How do you get a small helical protein to cover a patch of leucine, isoleucine and proline side chains when that patch is interspersed with arginines and exposed backbone? Burying the greasy parts is favorable, but any polar group buried along with them needs a partner to replace the water it loses. That is the problem posed by this target, a bacterial ATP-binding cassette domain-containing protein.

The target sequence: MPGVARVAPGVAVSVRDLWFSYRDAAPILRGVTFDARAGEMTVILGESGGGKTTLLRILKGLVMPLRGEIEILSSPLKRGLMGRLDPRVAYIPQQLGLIRSQSVVTNVLTGALARTGTLRSLLGLMPVEHTEEAEAILHMLGIGEKAALPVQTLSGGERQRVAIARSLMQHPTVILADEFVSQLDIVTSREIMSLARDVADRGVALVMTTHELDLAREFADRVIVLRDGAVALDSPAREVDEAALVKAIRG

The starting 66-residue minibinder: MTMREFVIMLLKAIRKDLEEEGEEYLYEIEDQLIILLSVVGDEGDKELAEFVQELLKEVQEEIEKQ

Folding the sequences together gives this model.
């Protein structure tokens, strides 16, 4: 539309001038600004303690920023008072948040709770359609045969697939994943990153943190380097080499 | 089962993990509670959401003592 600035088509997450500190402490985030696009993998790099986990927790709505604006599909991020969080945002924490004694399908079904929007829904029976959807997603992710097994019996990489499935059950606009492959060997890490890439290609915005430069260069559409709480680099992955990433991380 | 009963079942499993596993699993339990809080929200059962949030606080305080 001529003469009117608008959010670019395909922007799923818009972050503008985001600041955060704990009370009476130095800022952890310092004017963080970036976009994450639907159908793309955006990877945030940086050293441990540089604010990456804090940033994802703010984007999920678990932590309130000092200032700045966050929009999901051009509308403000919803922040709950009593634990209400924006269902458009799915979150995979570093330890995955899987209940080890419960079955794979039970863990995946927890994602459907985010789509339950009324008081009567909690009193109602879990619809059979949710179980059927969970099994279909697990099949798509290559782990459908293990739907009935307890999560504790799963090997490396299989748990990540379950966490992705749980996220997809939310029907999310964006999936946030914190150090998602950090505990995996490199072969399994690449398999999971490739799978995550395929999920993003289906239209979800995937925002993930890692310290693994090679994985970011290989799989990301866009790389953001967070250093000392600020964006030191924000570039399409194909336009940056390892030396530029190392320089951005170290300063 | 109802969705409320489903959440309660999950919380019982998490509390059992908390009682039986050592301090080394506090971060995993924190992550489990974060996921429940992120999907339960205020779905008209404010007491359940408050319970999840209070348990999460407890776990986070125990982590800080480490």
């Amino acid at each position: 539309m001529p003469g009117v600035a608008r959010v670019a088509p395909g922007v799923a997450v818009s972050v503008r001038d985001l600041w955060f500190s704990y009370r009476d402490a130095a800022p952890i985030l310092r004017g963080v600004t970036f976009d994450a696009r639907a159908g793309e993998m955006t990877v945030i790099l940086g050293e441990s303690g540089g604010g990456k986990t804090t940033l994802l927790r703010i984007l999920k709505g678990l932590v309130m920023p000092l200032r700045g604006e966050i929009e999901i599909l051009s509308s403000p991020l919803k922040r709950g008072l009593m634990g209400r969080l924006d269902p458009r945002v799915a979150y995979i924490p570093q330890q995955l948040g899987l209940i080890r004694s419960q079955s794979v399908v039970t863990n995946v079904l927890t994602g459907a709770l985010a789509r339950t929007g009324t008081l009567r829904s909690l009193l109602g029976l879990m619809p059979v359609e949710h179980t059927e959807e969970a099994e279909a997603i697990l099949h798509m992710l290559g782990i459908g045969e293990k739907a009935a097994l307890p999560v504790q019996t799963l090997s490396g990489g299989e748990r990540q697939r379950v966490a992705i499935a749980r996220s997809l059950m939310q029907h999310p606009t964006v999936i946030l994943a914190d150090e998602f492959v950090s505990q995996l060997d490199i072969v399994t890490s690449r398999e999971i990153m490739s799978l995550a890439r395929d999920v993003a290609d289906r239209g979800v915005a995937l925002v993930m943190t890692t310290h693994e430069l090679d994985l970011a260069r290989e799989f990301a559409d866009r790389v953001i380097v967070l250093r000392d709480g600020a964006v030191a680099l924000d570039s399409p992955a194909r336009e940056v080499d390892e030396a530029a990433l190392v320089k951005a991380i170290r300063g | 089962m109802t969705m409320r009963e489903f959440v309660i079942m999950l919380l019982k499993a998490i509390r059992k993990d908390l009682e039986e596993e050592g301090e080394e699993y506090l971060y995993e339990i924190e992550d489990q509670l974060i996921i429940l809080l992120s999907v339960v929200g205020d779905e008209g059962d404010k007491e359940l959401a408050e319970f999840v949030q209070e348990l999460l606080k407890e776990v986070q305080e125990e982590i800080e003592k480490q």

All structures and binding effects here are computed, and it would take experiments to confirm them.

At the start, binder helix 1 lays Met3, Phe6, Val7, Leu10 and Ile14 across a target surface that includes Ile99, Thr110, Leu113 and Met126. Binder helix 2 sets Asp31, Gln32 and Ile35 against the target loop running from Pro93 to Ile99, with binder Val39 on target Leu113 and Ala114. Every edit is in the binder, and each variant is compared with the parent, meaning the best design so far.

With E43T, the modelled interaction is about as strong as before. Binder Glu43, at the end of helix 2, only grazes target Leu113, Thr116, Thr118 and Leu119. Threonine removes the charge and rests against target Leu122, but that contact brings no evident benefit, so the starting design remains the parent.

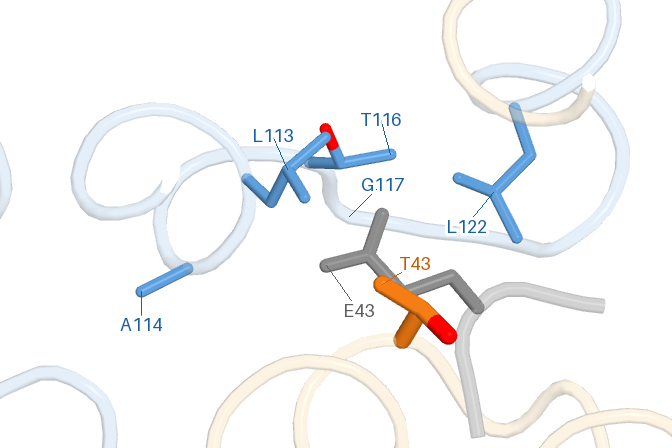
E43T near target Leu113, Thr116 and Leu122, with the old side chain in gray, the new one in orange and target residues in blue. In every panel, a dashed line is a polar contact in that particular model; the text goes by what most predictions agree on, which may be fewer bonds.

I35V makes the modelled interaction stronger, and this variant becomes the parent. In the middle of binder helix 2, valine touches target Pro93 and Arg166 just as isoleucine does, with one carbon fewer. Elsewhere, binder Glu30 loses its salt bridge to target Arg57. The contacts don't explain the gain.

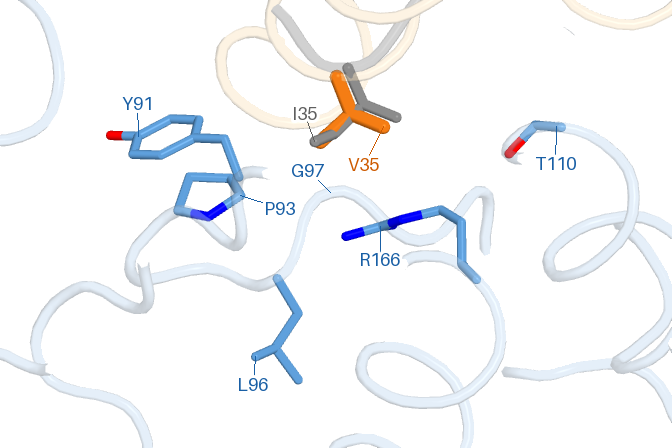
I35V among target Tyr91, Pro93, Gly97 and Arg166.

Q32R+V35Y is about as likely to bind as the parent, by the model, and is not kept. Arginine preserves binder Gln32's contacts with target Gly97, Leu98 and Ile99, including the hydrogen bond to the Leu98 backbone, but also presses against the like-charged target Arg100. Binder Tyr35 holds on to target Arg166 while leaving Pro93, and binder Asp31 gains a salt bridge to target Arg57. The gains and costs may cancel.

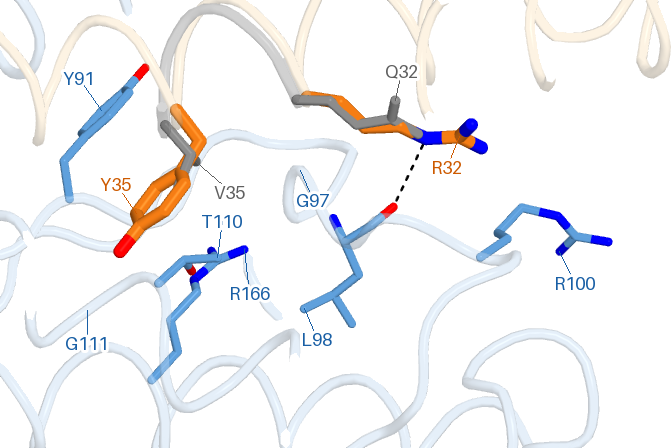
Q32R+V35Y with target Gly97, Leu98, Arg100 and Arg166.

V35D weakens the modelled interaction sharply. The aspartate forms a salt bridge with target Arg166, which looks attractive, but valine's packing against target Pro93 and Arg166 is gone. Binder Asp31 also loses its hold on target Gln95, and binder Ile34 comes off target Tyr91. A plausible reading is that stripping water from a carboxylate in this partly nonpolar spot costs more than the ion pair repays.

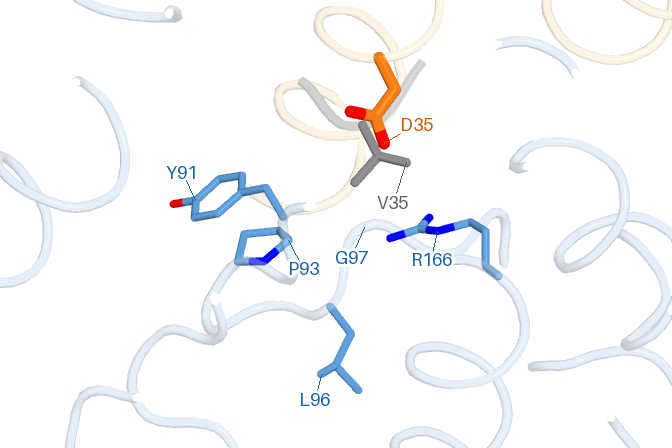
V35D beside target Tyr91, Pro93 and Arg166.

V35Y on its own leaves the predicted strength essentially unchanged, so valine stays. The ring lies against target Arg166 without valine's contact to Pro93. Binder Ser38 picks up target Leu62 as binder Ile34 gives up target Tyr91. Since a much larger residue fits here, valine's advantage over isoleucine is unlikely to be a simple matter of size.

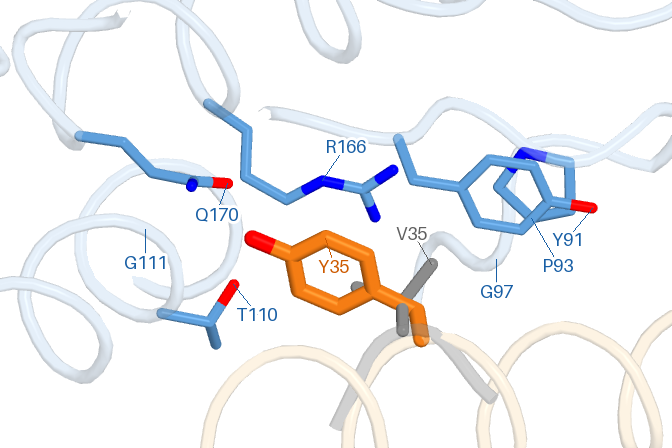
V35Y surrounded by target Pro93, Thr110, Arg166 and Gln170.

The V39W variant is far less likely to bind, by the model. Binder Val39, a turn further along helix 2, sits on target Leu113 and Ala114. Tryptophan keeps those neighbors and reaches target Gln170 too, so lost contacts are not the explanation. The indole may simply be too bulky for a place where the binder lies close to a target helix.

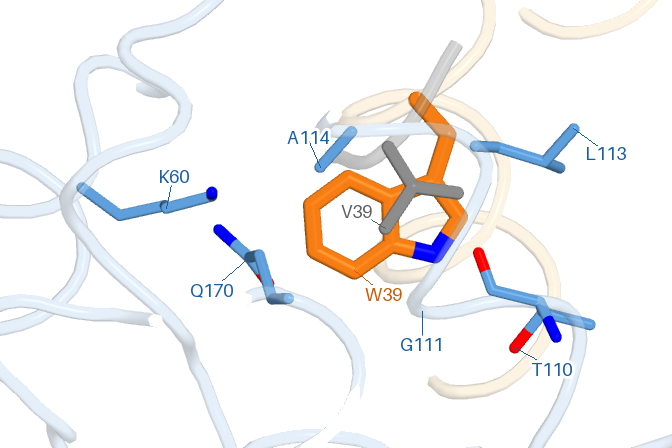
V39W against target Leu113, Ala114 and Gln170.

With M1E+Q32V, the modelled interaction gets much weaker. Binder residue 1 bonds to target Met126 backbone to backbone, whichever side chain it carries. Binder Val32, however, only brushes target Gly97 and Ile99 and cannot make glutamine's hydrogen bond to the Leu98 backbone. Binder Met3 also loses target Leu113. The contacts point toward Q32V, though neither edit is tested alone.

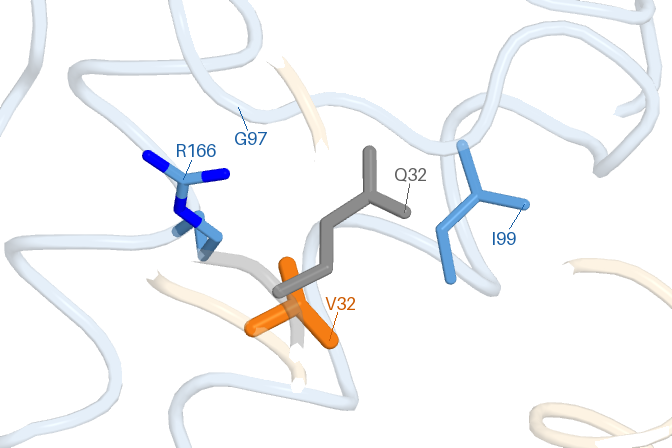
Q32V near target Gly97, Ile99 and Arg166, with the old binder laid onto the new pose.

Q32E makes no appreciable difference to predicted binding. Glutamate has nearly glutamine's shape and still lies along target Gly97, Leu98 and Ile99, although the hydrogen bond to Leu98 disappears. Binder Val35 gains contact with target Gly97, and binder Glu43 with target Thr118. This suggests that reaching and covering the loop matters more at position 32 than that particular bond. The parent keeps glutamine.

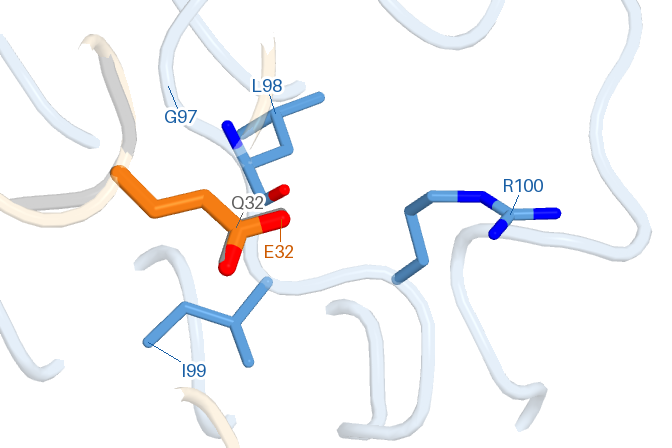
Q32E along target Gly97, Leu98, Ile99 and Arg100.

D17E+V35Y strengthens the modelled interaction, and both edits are carried forward. On binder helix 1, Asp17 scarcely reaches target Ser101. Glutamate, longer by a methylene, settles against target Arg100 and Ser101 and hydrogen bonds to their backbone and to the serine side chain. Binder Tyr35 again keeps target Arg166 and leaves Pro93. Because V35Y alone is neutral in the same parent, D17E is the likely source of the gain, at least in tyrosine's company.

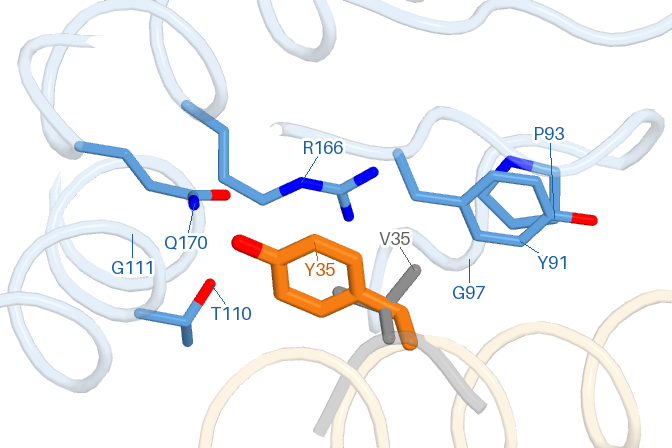
V35Y, from the D17E+V35Y variant, with target Tyr91, Pro93, Arg166 and Gln170.

Applied to this parent, E43T gives a variant that is more likely to bind, by the model, and it becomes the new parent. Here binder Glu43 has a salt bridge to target Arg84 and a hydrogen bond to the Thr118 backbone. Threonine instead nestles against target Thr116 and uses its own backbone to bond with Thr118.

Its neighbors gain too: binder Gly41 pairs with the backbone of target Leu85, and binder Asp42 forms a salt bridge to target Lys60 and a backbone hydrogen bond to Arg84. Binder Thr2 and Met3 meanwhile let go of target Leu123 and Leu122, respectively. The end of helix 2 seems to seat better, and since the same edit is neutral in the starting design, its value apparently depends on the rest of the binder.

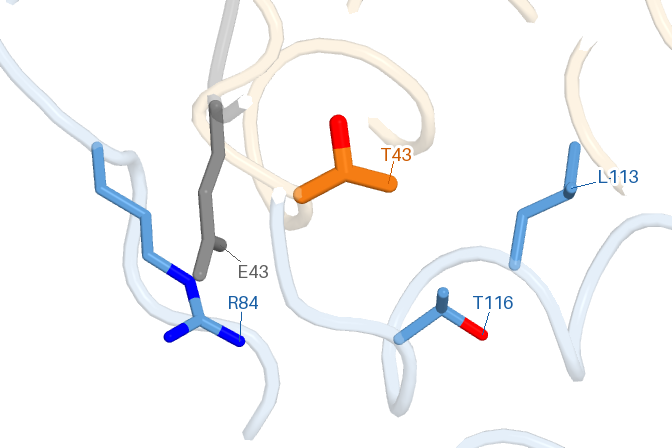
E43T with target Arg84, Leu113 and Thr116, the old binder superimposed on the new pose.

E28D leaves the modelled interaction where it is. Binder Glu28, early in helix 2, touches target Gln95 and forms a salt bridge with Arg100. The shorter aspartate loses the bridge and only skims Gln95. That ion pair appears to be worth little, as is common when water competes for both charges.

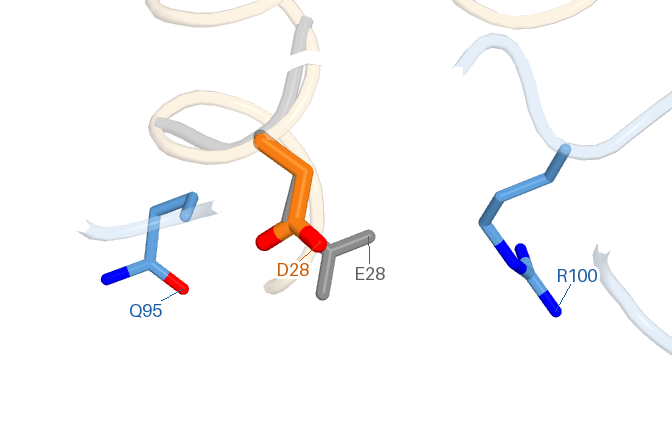
E28D beside target Gln95 and Arg100.

L10E+D45G is less likely to bind than the parent, by the model. On binder helix 1, Glu10 keeps leucine's contact with target Ile99 and adds a hydrogen bond to Thr110, but it puts a charge into a largely hydrophobic face. In the loop after helix 2, glycine removes binder Asp45's hydrogen bond to target Ser121 and may loosen the chain. Either edit could be responsible, or both.

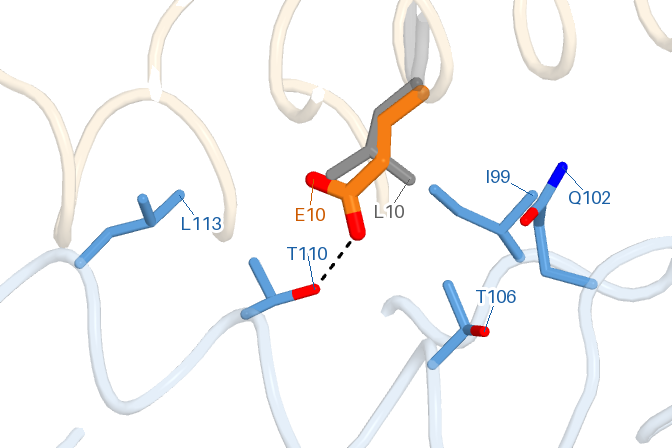
L10E among target Ile99, Thr106, Thr110 and Leu113.

For Y35Q, predicted binding is level with the parent, which keeps its tyrosine. In the parent's current pose, binder Tyr35 touches both Pro93 and Arg166 of the target, and glutamine does the same. Binder Asp31 adds a hydrogen bond to the backbone of target Gln94. A neutral polar residue is thus tolerated, hinting that aspartate's trouble here is its charge or short reach.

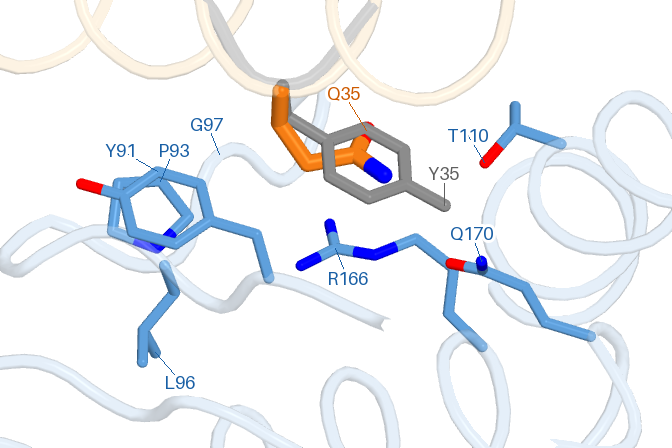
Y35Q with target Pro93, Thr110, Arg166 and Gln170.

M9T neither strengthens nor weakens the modelled interaction. Binder Met9 on helix 1 makes only glancing contact with target Gln102 and Thr106, and threonine makes none that persists. There is probably little to lose at this edge of the interface.

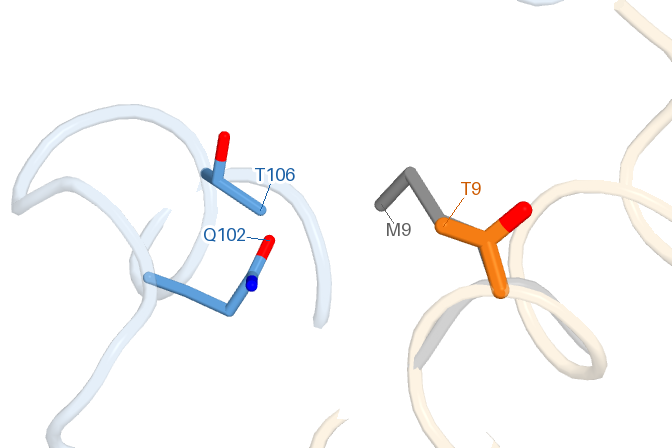
M9T near target Gln102 and Thr106.

The Y25Q variant is about as likely to bind as the parent, by the model. Binder Tyr25, in the loop before helix 2, leans on target Arg100, whereas glutamine finds no lasting partner. As with E28D, giving up a contact to this arginine seems to cost little.

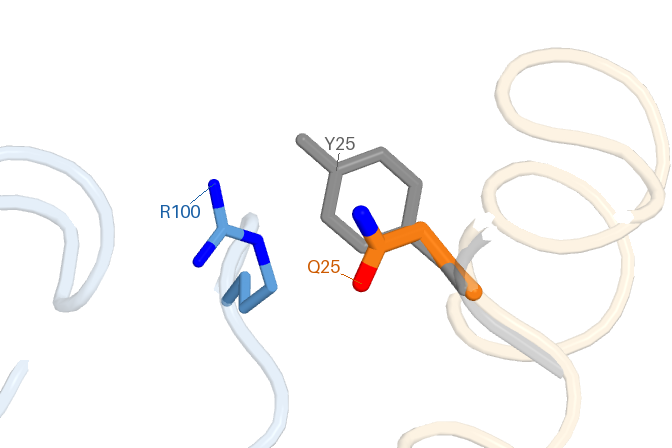
Y25Q next to target Arg100.

With D31M, the predicted strength holds steady. Binder Asp31 has a salt bridge to target Arg57 and a hydrogen bond to the Gln95 backbone. Methionine gives up both and lies against target Pro93 and Gln94, while binder Tyr35 gains a hydrogen bond to target Thr110. Nonpolar contact and easier burial may make up for the lost polar bonds. Aspartate stays in the parent.

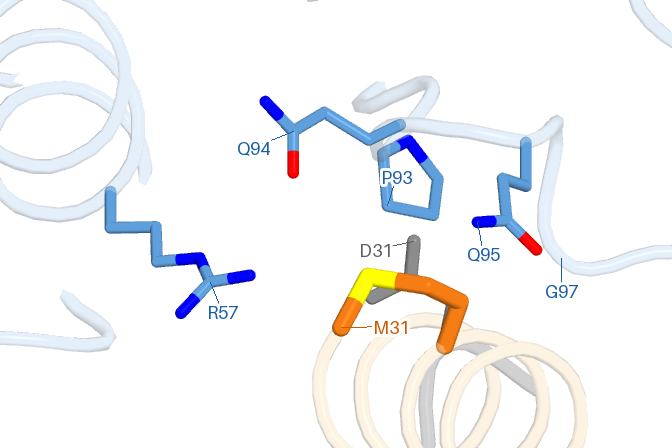
D31M with target Arg57, Pro93, Gln94 and Gln95.

M3T+D42Y comes out even with the parent in the model and is not carried forward. Threonine loosens binder Met3's contacts with target Leu113, Thr116, Ser121 and Met126. Tyrosine turns binder Asp42's salt bridge with target Lys60 into a hydrogen bond, and it extends over target Leu85 and Asp86, bonding to their backbone. A loss at one site may offset a gain at the other, or both edits may be neutral.

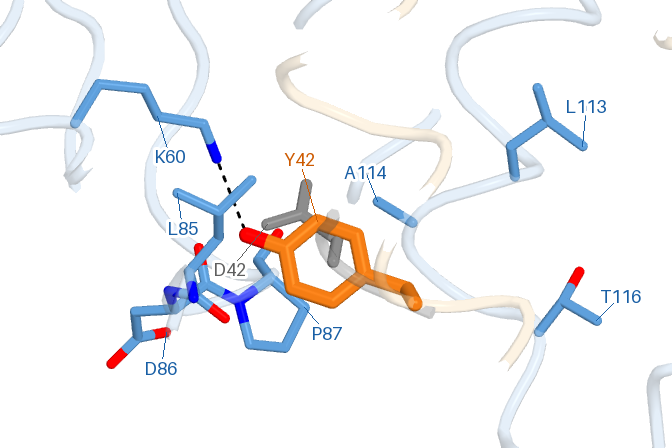
D42Y against target Lys60, Leu85, Asp86 and Pro87.

Under D31F+Y35D, the modelled interaction gets weaker. Phenylalanine replaces binder Asp31's polar bonds with packing against target Tyr91, Pro93 and Gly97. Binder Asp35 loses tyrosine's contacts with target Pro93 and Arg166 and finds no stable substitute. The pose shifts, and binder Gln32 no longer rests on target Gly97 and Leu98. The V35D result casts suspicion on the aspartate, but phenylalanine's share is unknown.

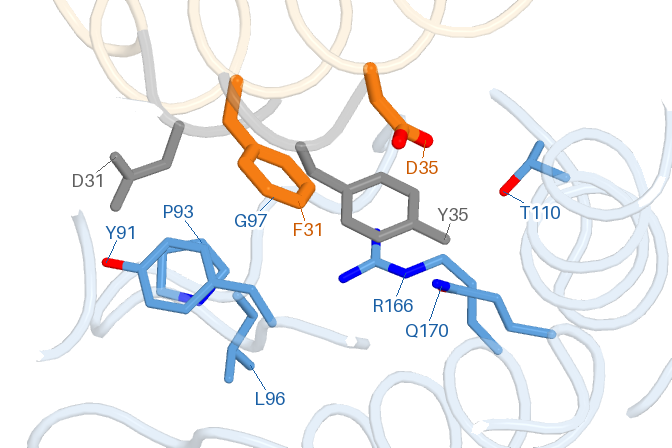
D31F+Y35D among target Tyr91, Pro93, Gly97 and Arg166.

The best design overall is D17E+I35Y+E43T relative to the start. By the model it is far more likely to bind than the starting design, and its interface is predicted with confidence.

Its sequence: MTMREFVIMLLKAIRKELEEEGEEYLYEIEDQLIYLLSVVGDTGDKELAEFVQELLKEVQEEIEKQ

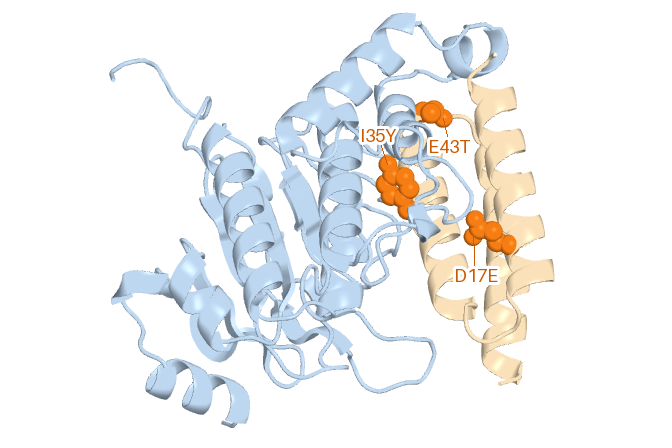
The whole final complex, with the target in pale blue, the binder in pale orange and the side chains that differ from the start as orange spheres.

For this target, the predictions favor a hydrophobic face with polar groups at its ends that reach the target's backbone. Binder Met3, Phe6, Val7, Leu10, Ile14 and Val39 supply that face, covering target Ile99, Leu113, Met126 and their neighbors. At one end, binder position 17 does better with glutamate, which is long enough to bond with target Arg100 and Ser101. At the other, threonine is favored at binder position 43 once Glu17 and Tyr35 are present, with binder residues 41 to 45 bonding to the target around Leu85, Thr118 and Ser121.

In between, binder position 32 appears to need a long side chain such as glutamine, glutamate or arginine, while position 35 accepts valine, tyrosine or glutamine. Binder positions 9, 25, 28 and 31 each tolerate the single edit tried there. The predictions argue most clearly against aspartate at 35, despite the nearby target arginine, and tryptophan at 39. Valine at 32, glutamate at 10 and glycine at 45 also deserve caution, although the evidence against them comes only from paired edits.